Designing a minibinder for a RimI-like acetylase

The site posed a problem of mixed chemistry. Aromatic and aliphatic side chains lay among charges of both signs, so a binder had to cover nonpolar surface while providing partners for the polar groups it buried. The target was a ribosomal protein S18 acetylase RimI-like enzyme from Paenibacillus, possibly a single domain of it, and the binder had 63 residues.

Target sequence: MEGNLKLRPAAETDWPLVHRLIIEAFREYEGVLVPQSGALRETVASIRETVSGRGGALIAETADGSAALGTALHYVVEKHLYVGRVSVVPAARGQGVGKALMLEMERIAREAGLAEIRVSVRLSLPDNVAFYERLGYEAFDHVFYPDRTDSWYEMRKRLGAALSESD

Starting binder: MEIELSKELRERAHEVLEKFRKDGYIDYRKFLEALGIEVPDDMTEEEIDEAAYEIMSYFFDNI

Predicted structure:
Amino acid sequence: MEGNLKLRPAAETDWPLVHRLIIEAFREYEGVLVPQSGALRETVASIRETVSGRGGALIAETADGSAALGTALHYVVEKHLYVGRVSVVPAARGQGVGKALMLEMERIAREAGLAEIRVSVRLSLPDNVAFYERLGYEAFDHVFYPDRTDSWYEMRKRLGAALSESD
Amino acid sequence: MEIELSKELRERAHEVLEKFRKDGYIDYRKFLEALGIEVPDDMTEEEIDEAAYEIMSYFFDNI
């Protein structure tokens, strides 16, 4: 199952593909979320800017490279890796693509010497909160949109020797 | 009100959000001001809320 996935960093020629994957994954939430997801306003230029410097994107593909299944963006904030726009195309849901993306993000964060990964997850989509909880993320902040139309958790997973040494 | 959703604003948003971690409550005018966004005295609550929606849904919206 997950062994049939290939993860790779996005190259300069991949930004249109990354954009298409984000739109394809988030389109189903158009008209469902209030406020609407900001992912639907991404462009090739905004994606490139977001990851410039100490960031990038991952692309998940079938092992033979014949189909792109998902993507996620990452960038450094102080001492943590922030992961956003975690995207799995609808036809590839339930196949471990999101898990594979997040596990590779953990490796990237460790190699960069970062202490933790953080994500922001809407509470109106409780299955997504449960997904990150199963991967060992914990909520550490709860933030509301105006008029309490929705809210989100800031969630984190600590990655360091602190977990290894203190346990 | 035009808000440039730049990399610099994104970095500042992460800093400011951490400072305003409180019992699920945010003063959205103060949030915008802390980001360095001008919030004129005559800006309505509705306009402030719209600006906060735009920033928060863009920078902190994982599915």

All structures, and all verdicts on whether binding improved or declined, came from computation rather than measurement. Each candidate was built on, and compared with, the best design so far, called the parent sequence. Mutations always refer to the binder.

The first candidate combined K7A, E45K and S57T, and the predicted effect on binding was favorable. A7 gave up the lysine's hydrogen bonds to target S52 but made a backbone hydrogen bond to target E49. K45 formed a salt bridge with target D147, where the glutamate had no steady partner. In the third helix, T57 still packed against target P35 and Y145, and traded a hydrogen bond to G38 for ones to R41 and R85. The credit could not be divided, and all three mutations were carried forward.

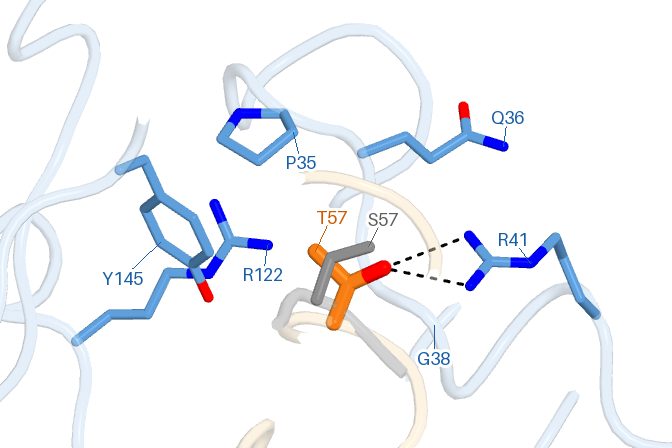
S57T near target P35, R41 and Y145, with the old side chain gray, the new one orange and target residues blue. Here and below, any dashes link polar atoms that lie close in one sampled model; the discussion ignores those that don't recur across predictions.

With M56Y, predicted affinity fell sharply. The methionine, in the third helix, had packed against target Y145 and W152. Tyrosine touched both and added P146, so lost contacts did not explain the result. A flexible chain may have fitted between the rings better.

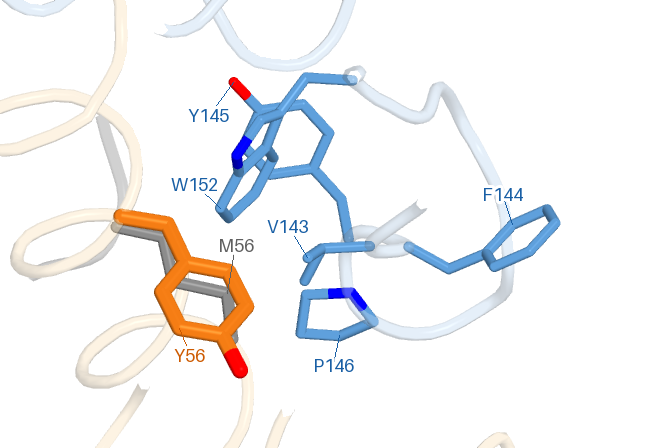
M56Y beside target Y145, P146 and W152.

Variant R10M/L17M/K45M/Y58W behaved in the model as a severely compromised binder, with no reliable placement on the target. The methionines removed the groups through which R10 had hydrogen-bonded to the backbone of target E49 and T50, and K45 had paired with target D147. No single mutation could be blamed.

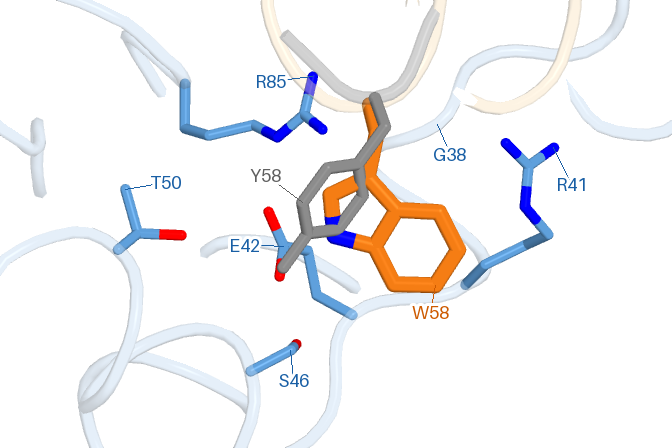
Y58W near target E42, T50 and R85.

The computed effect of S6F, L17Y, M56I and D61W was strongly detrimental, and the binding geometry became uncertain. D61, in the C-terminal loop, had formed salt bridges with target R85 and R122, which tryptophan could not do. Both L17 and M56, neighbors of target W152, also changed shape.

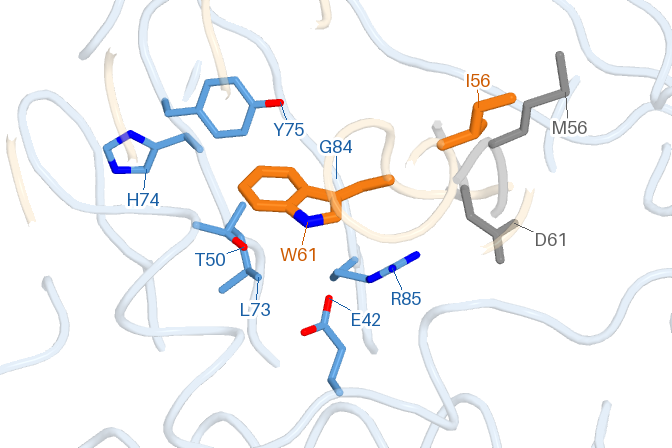
D61W and M56I with target residues including Y75, G84 and R85.

With L17E, Y28R, D49R and F59S, expected affinity dropped steeply, and no dependable complex emerged. Charges replaced L17, which had packed on target V143 and W152, and Y28, which had rested on target Y145 and P146. Burying them there was probably costly.

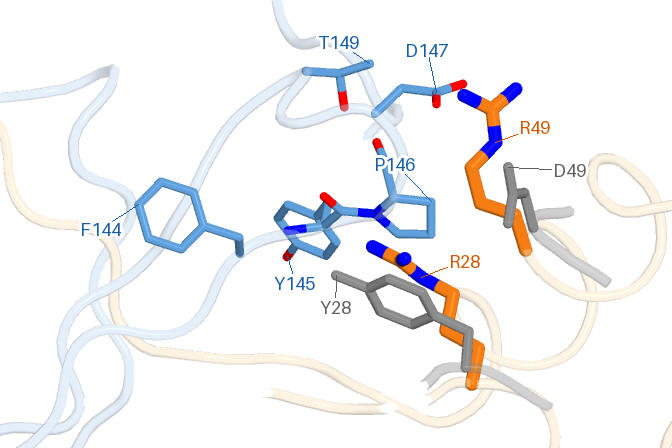
Y28R and D49R, laid onto the earlier design's pose, near target Y145, P146 and D147.

Variant R21I/D49V/Y58D/N62E was predicted to be a weaker binder. D58 paired with target R41, and E62 with target R85 and R122. However, the hydrogen bonds from N62 to the target backbone at V83, R85 and S120 disappeared, as did the salt bridges of binder residues 18, 21 and 45. The new ion pairs apparently did not repay these losses.

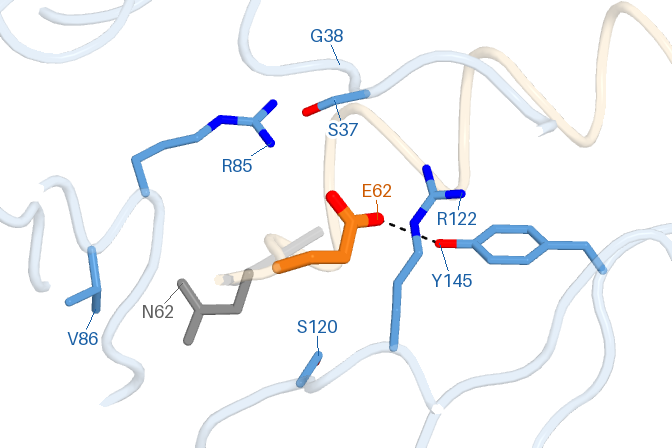
N62E near target R85, S120 and R122.

The modelled effect of T57S, F60Q and D61Q was highly unfavorable, leaving the binder's position in doubt. The mutations removed a methyl group near target P35 and Y145, a ring that had packed on target W152, and the charge facing target R85 and R122. Any of these could have mattered.

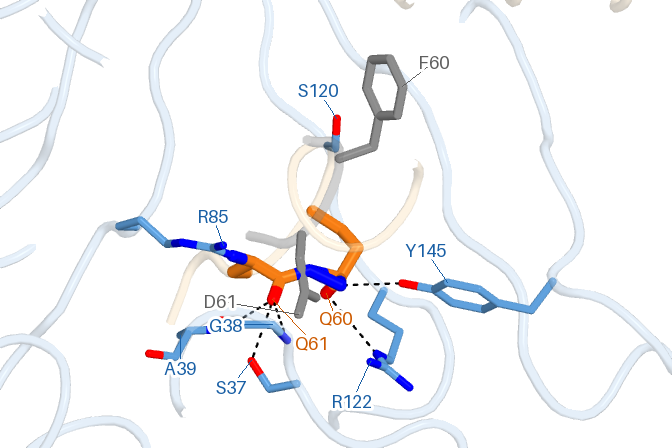
D61Q and F60Q near target S37, R85 and R122.

With E11D, predicted affinity rose. Neither acid at this position in the first helix touched the target steadily, so direct contacts offered no explanation. Elsewhere, R10 gained a hydrogen bond to the backbone of target S52, and Y58 gained bonds to target S46 and T50, suggesting an indirect adjustment. D11 joined the parent sequence.

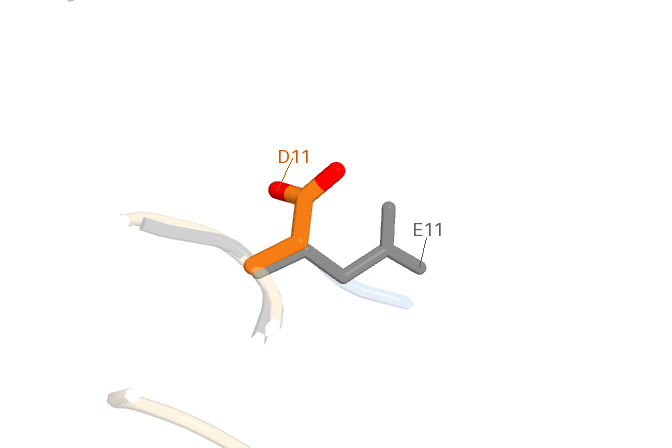
E11D, with no target residue close enough to be drawn.

Variant R21H behaved computationally as a poorer binder. In the loop after the first helix, arginine had packed against target F140 and D141. Histidine hydrogen-bonded to D141 and the H142 backbone but lost F140. The added polar contacts may have been worth little on this surface.

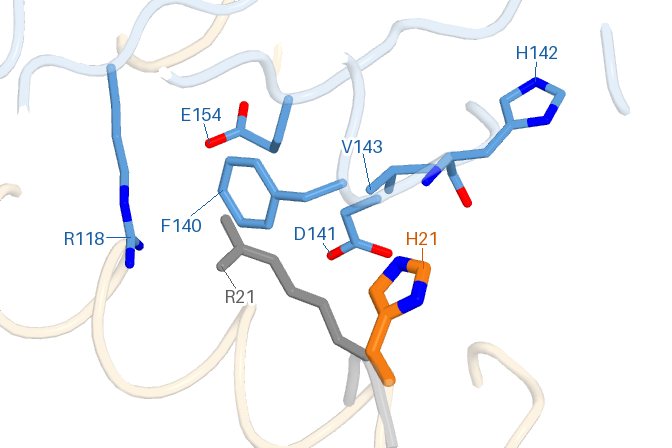
R21H beside target F140, D141 and H142.

The predicted effect of L17V was severely detrimental. Leucine had reached from the first helix to target V143, W152 and E154, whereas the shorter valine touched only V143. Neighboring packing on target F140 and Y145 also lapsed. Hydrophobicity alone seemed insufficient without leucine's reach and shape.

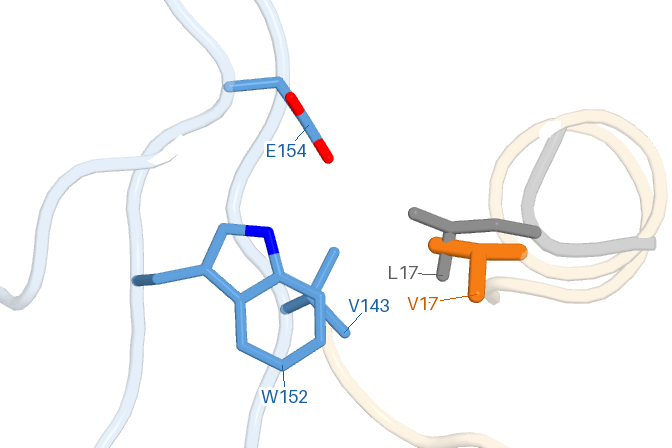
L17V facing target V143, W152 and E154.

With H14Y, computed affinity fell greatly, and the binder could not be placed with confidence. Histidine, on the first helix, had hydrogen-bonded to target Y75 while packing against Y75, V77 and Y82. The larger ring probably could not reproduce that arrangement.

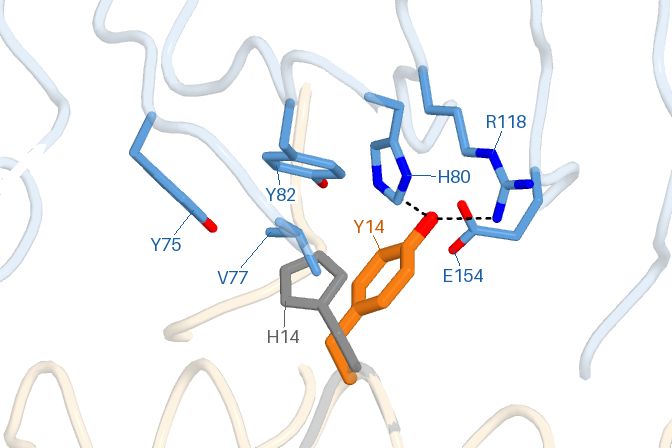
H14Y near target Y75, V77 and Y82.

Variant F59Y/D61F/I63V was modelled as a much weaker binder. Y59 only grazed target Y75 and Y82, losing a backbone hydrogen bond to the latter. F61 gave up the aspartate's hydrogen bonds and its salt bridge to target R122. The smaller V63 kept target F26 and L125 but lost Y29 and L33.

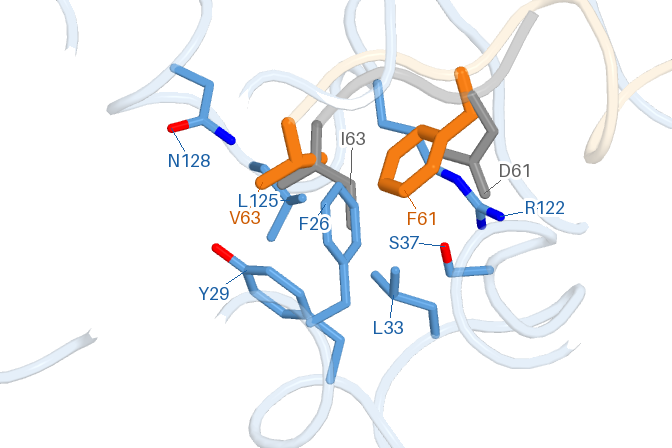
D61F and I63V near target F26, Y29, L125 and R122.

The expected effect of E18Q, K45D, D49R and I63W was unfavorable. Q18 hydrogen-bonded to target D141, and R49 took over the salt bridge to target D147 that residue 45 lost. W63 kept target F26 but exchanged Y29, L33 and L125 for V86 and F131. Packing by R21 also vanished, so several changes may have contributed.

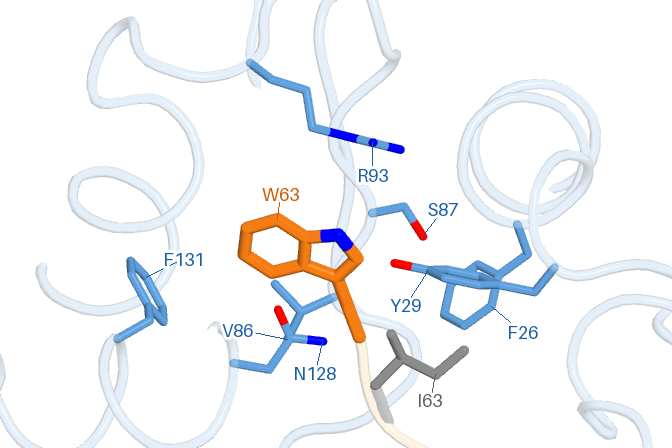
I63W among target F26, Y29, V86 and F131.

With E8Y, E18I, N62H and I63L, predicted affinity declined markedly. Y8 and I18 found little or nothing to touch. H62 engaged target Y82 and R85 but lost the asparagine's hydrogen bonds to V83 and S120, while L63 lost target L33 and L125. The tail seemed to fit less well.

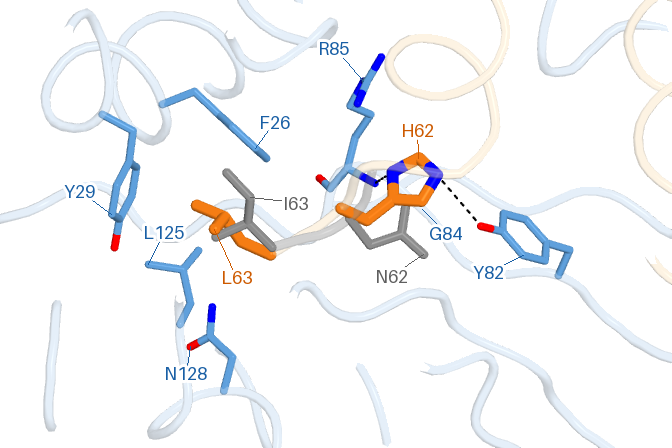
N62H and I63L near target F26, Y29, Y82 and R85.

Variant R21Q/F60Y/N62M/I63V behaved in the prediction as a badly compromised binder. Q21 traded target F140 for H142 and V143, and Y60 stayed on target W152. M62 replaced hydrogen bonds to the target backbone with packing, and V63 retained only target F26. Burying backbone groups without partners may have been costly.

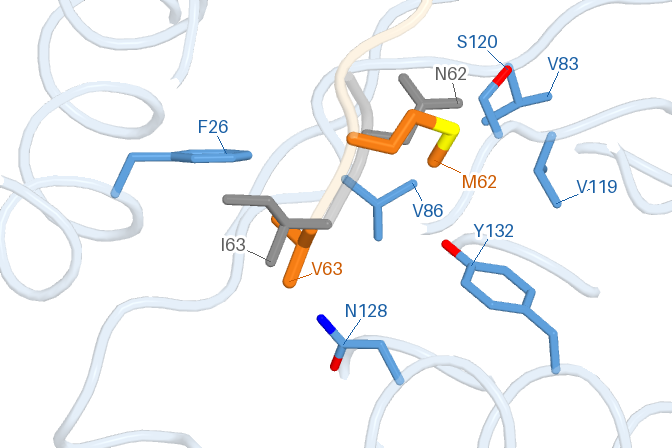
N62M and I63V near target F26, V83, V86 and S120.

The computed effect of E18D, R21L, L35A and Y58K was favorable. K58 preserved the tyrosine's hydrogen bonds to target S46, T50 and R85 and added a salt bridge with E42, a plausible source of gain. L21 packed on target D141 and V143, while L17 left V143 and G24 gained a backbone hydrogen bond to target F144. D18 sat near the like charge of target D141, and position 35 remained without steady contact. No mutation was isolated, and all four entered the parent sequence.

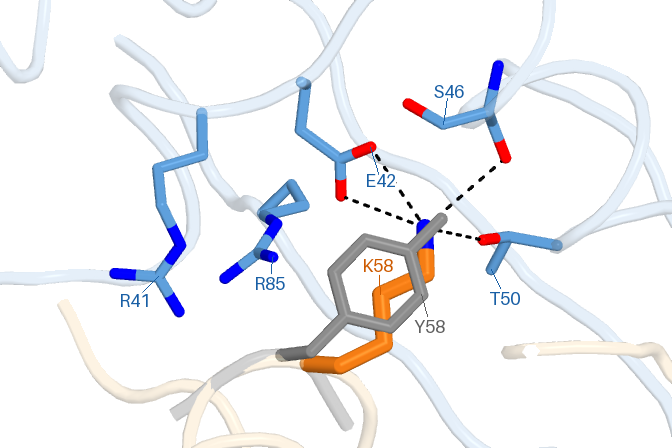
Y58K near target E42, S46, T50 and R85.

With M56Y on this new parent sequence, modelled affinity fell. Tyrosine touched target Y145 and W152 as methionine had, but hydrogen bonds from binder Y25, Y28 and Y53 to target R148, Y145 and T149, respectively, were lost. The rigid ring may have disturbed its neighbors.

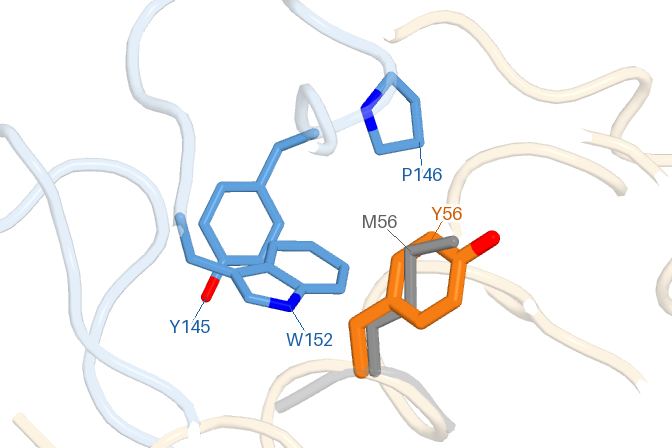
M56Y next to target Y145, P146 and W152.

Variant S6A/E8W/D18E/D49S was predicted to be a far poorer binder. A6 packed on target E49, W8 found no partner, E18 paired with target R118, and S49 removed a like charge near target D147. These changes looked harmless or helpful, but L17 lost target W152 and E154 and Y25 lost target F144, which may have outweighed them.

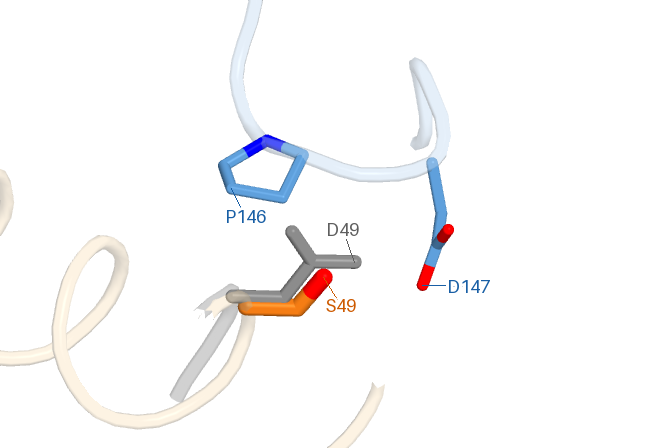
D49S beside target P146 and D147.

The best design therefore carried K7A, E11D, E18D, R21L, L35A, E45K, S57T and Y58K. It was predicted to bind far better than the start, with a confidently modelled interface.

Final binder: MEIELSAELRDRAHEVLDKFLKDGYIDYRKFLEAAGIEVPDDMTKEEIDEAAYEIMTKFFDNI

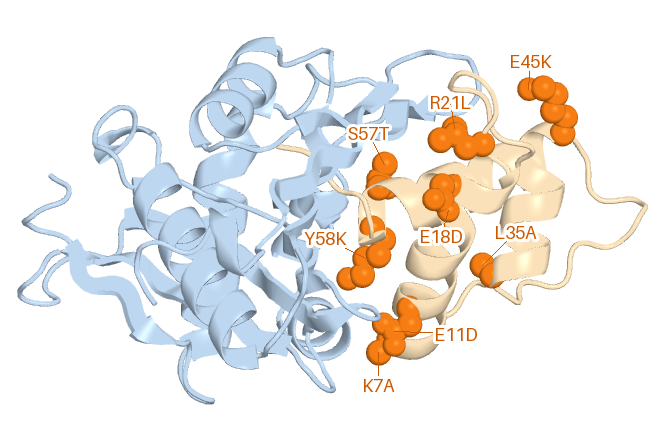
The final complex, with the target pale blue, the binder pale orange and side chains that differ from the start shown as orange spheres.

The predictions favored closely fitted side chains on the target's aromatic surfaces. Single mutations supported histidine at binder position 14 against target Y75, V77 and Y82, and leucine at 17 and methionine at 56 against target W152. Binder Y28 and Y53 at target P146, and F60 at W152, completed this packing, although none was tested alone.

With less certainty, the predictions favored lysines at binder positions 45 and 58 opposite target D147 and E42, threonine at 57 near R41, leucine at 21 on V143, and aspartate at 61 near R85. Aspartate at 11 was preferred for no evident direct reason. They argued against tyrosine at 14 or 56, valine at 17 and histidine at 21. Every candidate that altered the binder's terminal D61, N62 or I63 also fared worse in the model, though always with other mutations present. New salt bridges were no guarantee of better predicted binding when established packing or backbone hydrogen bonds were lost.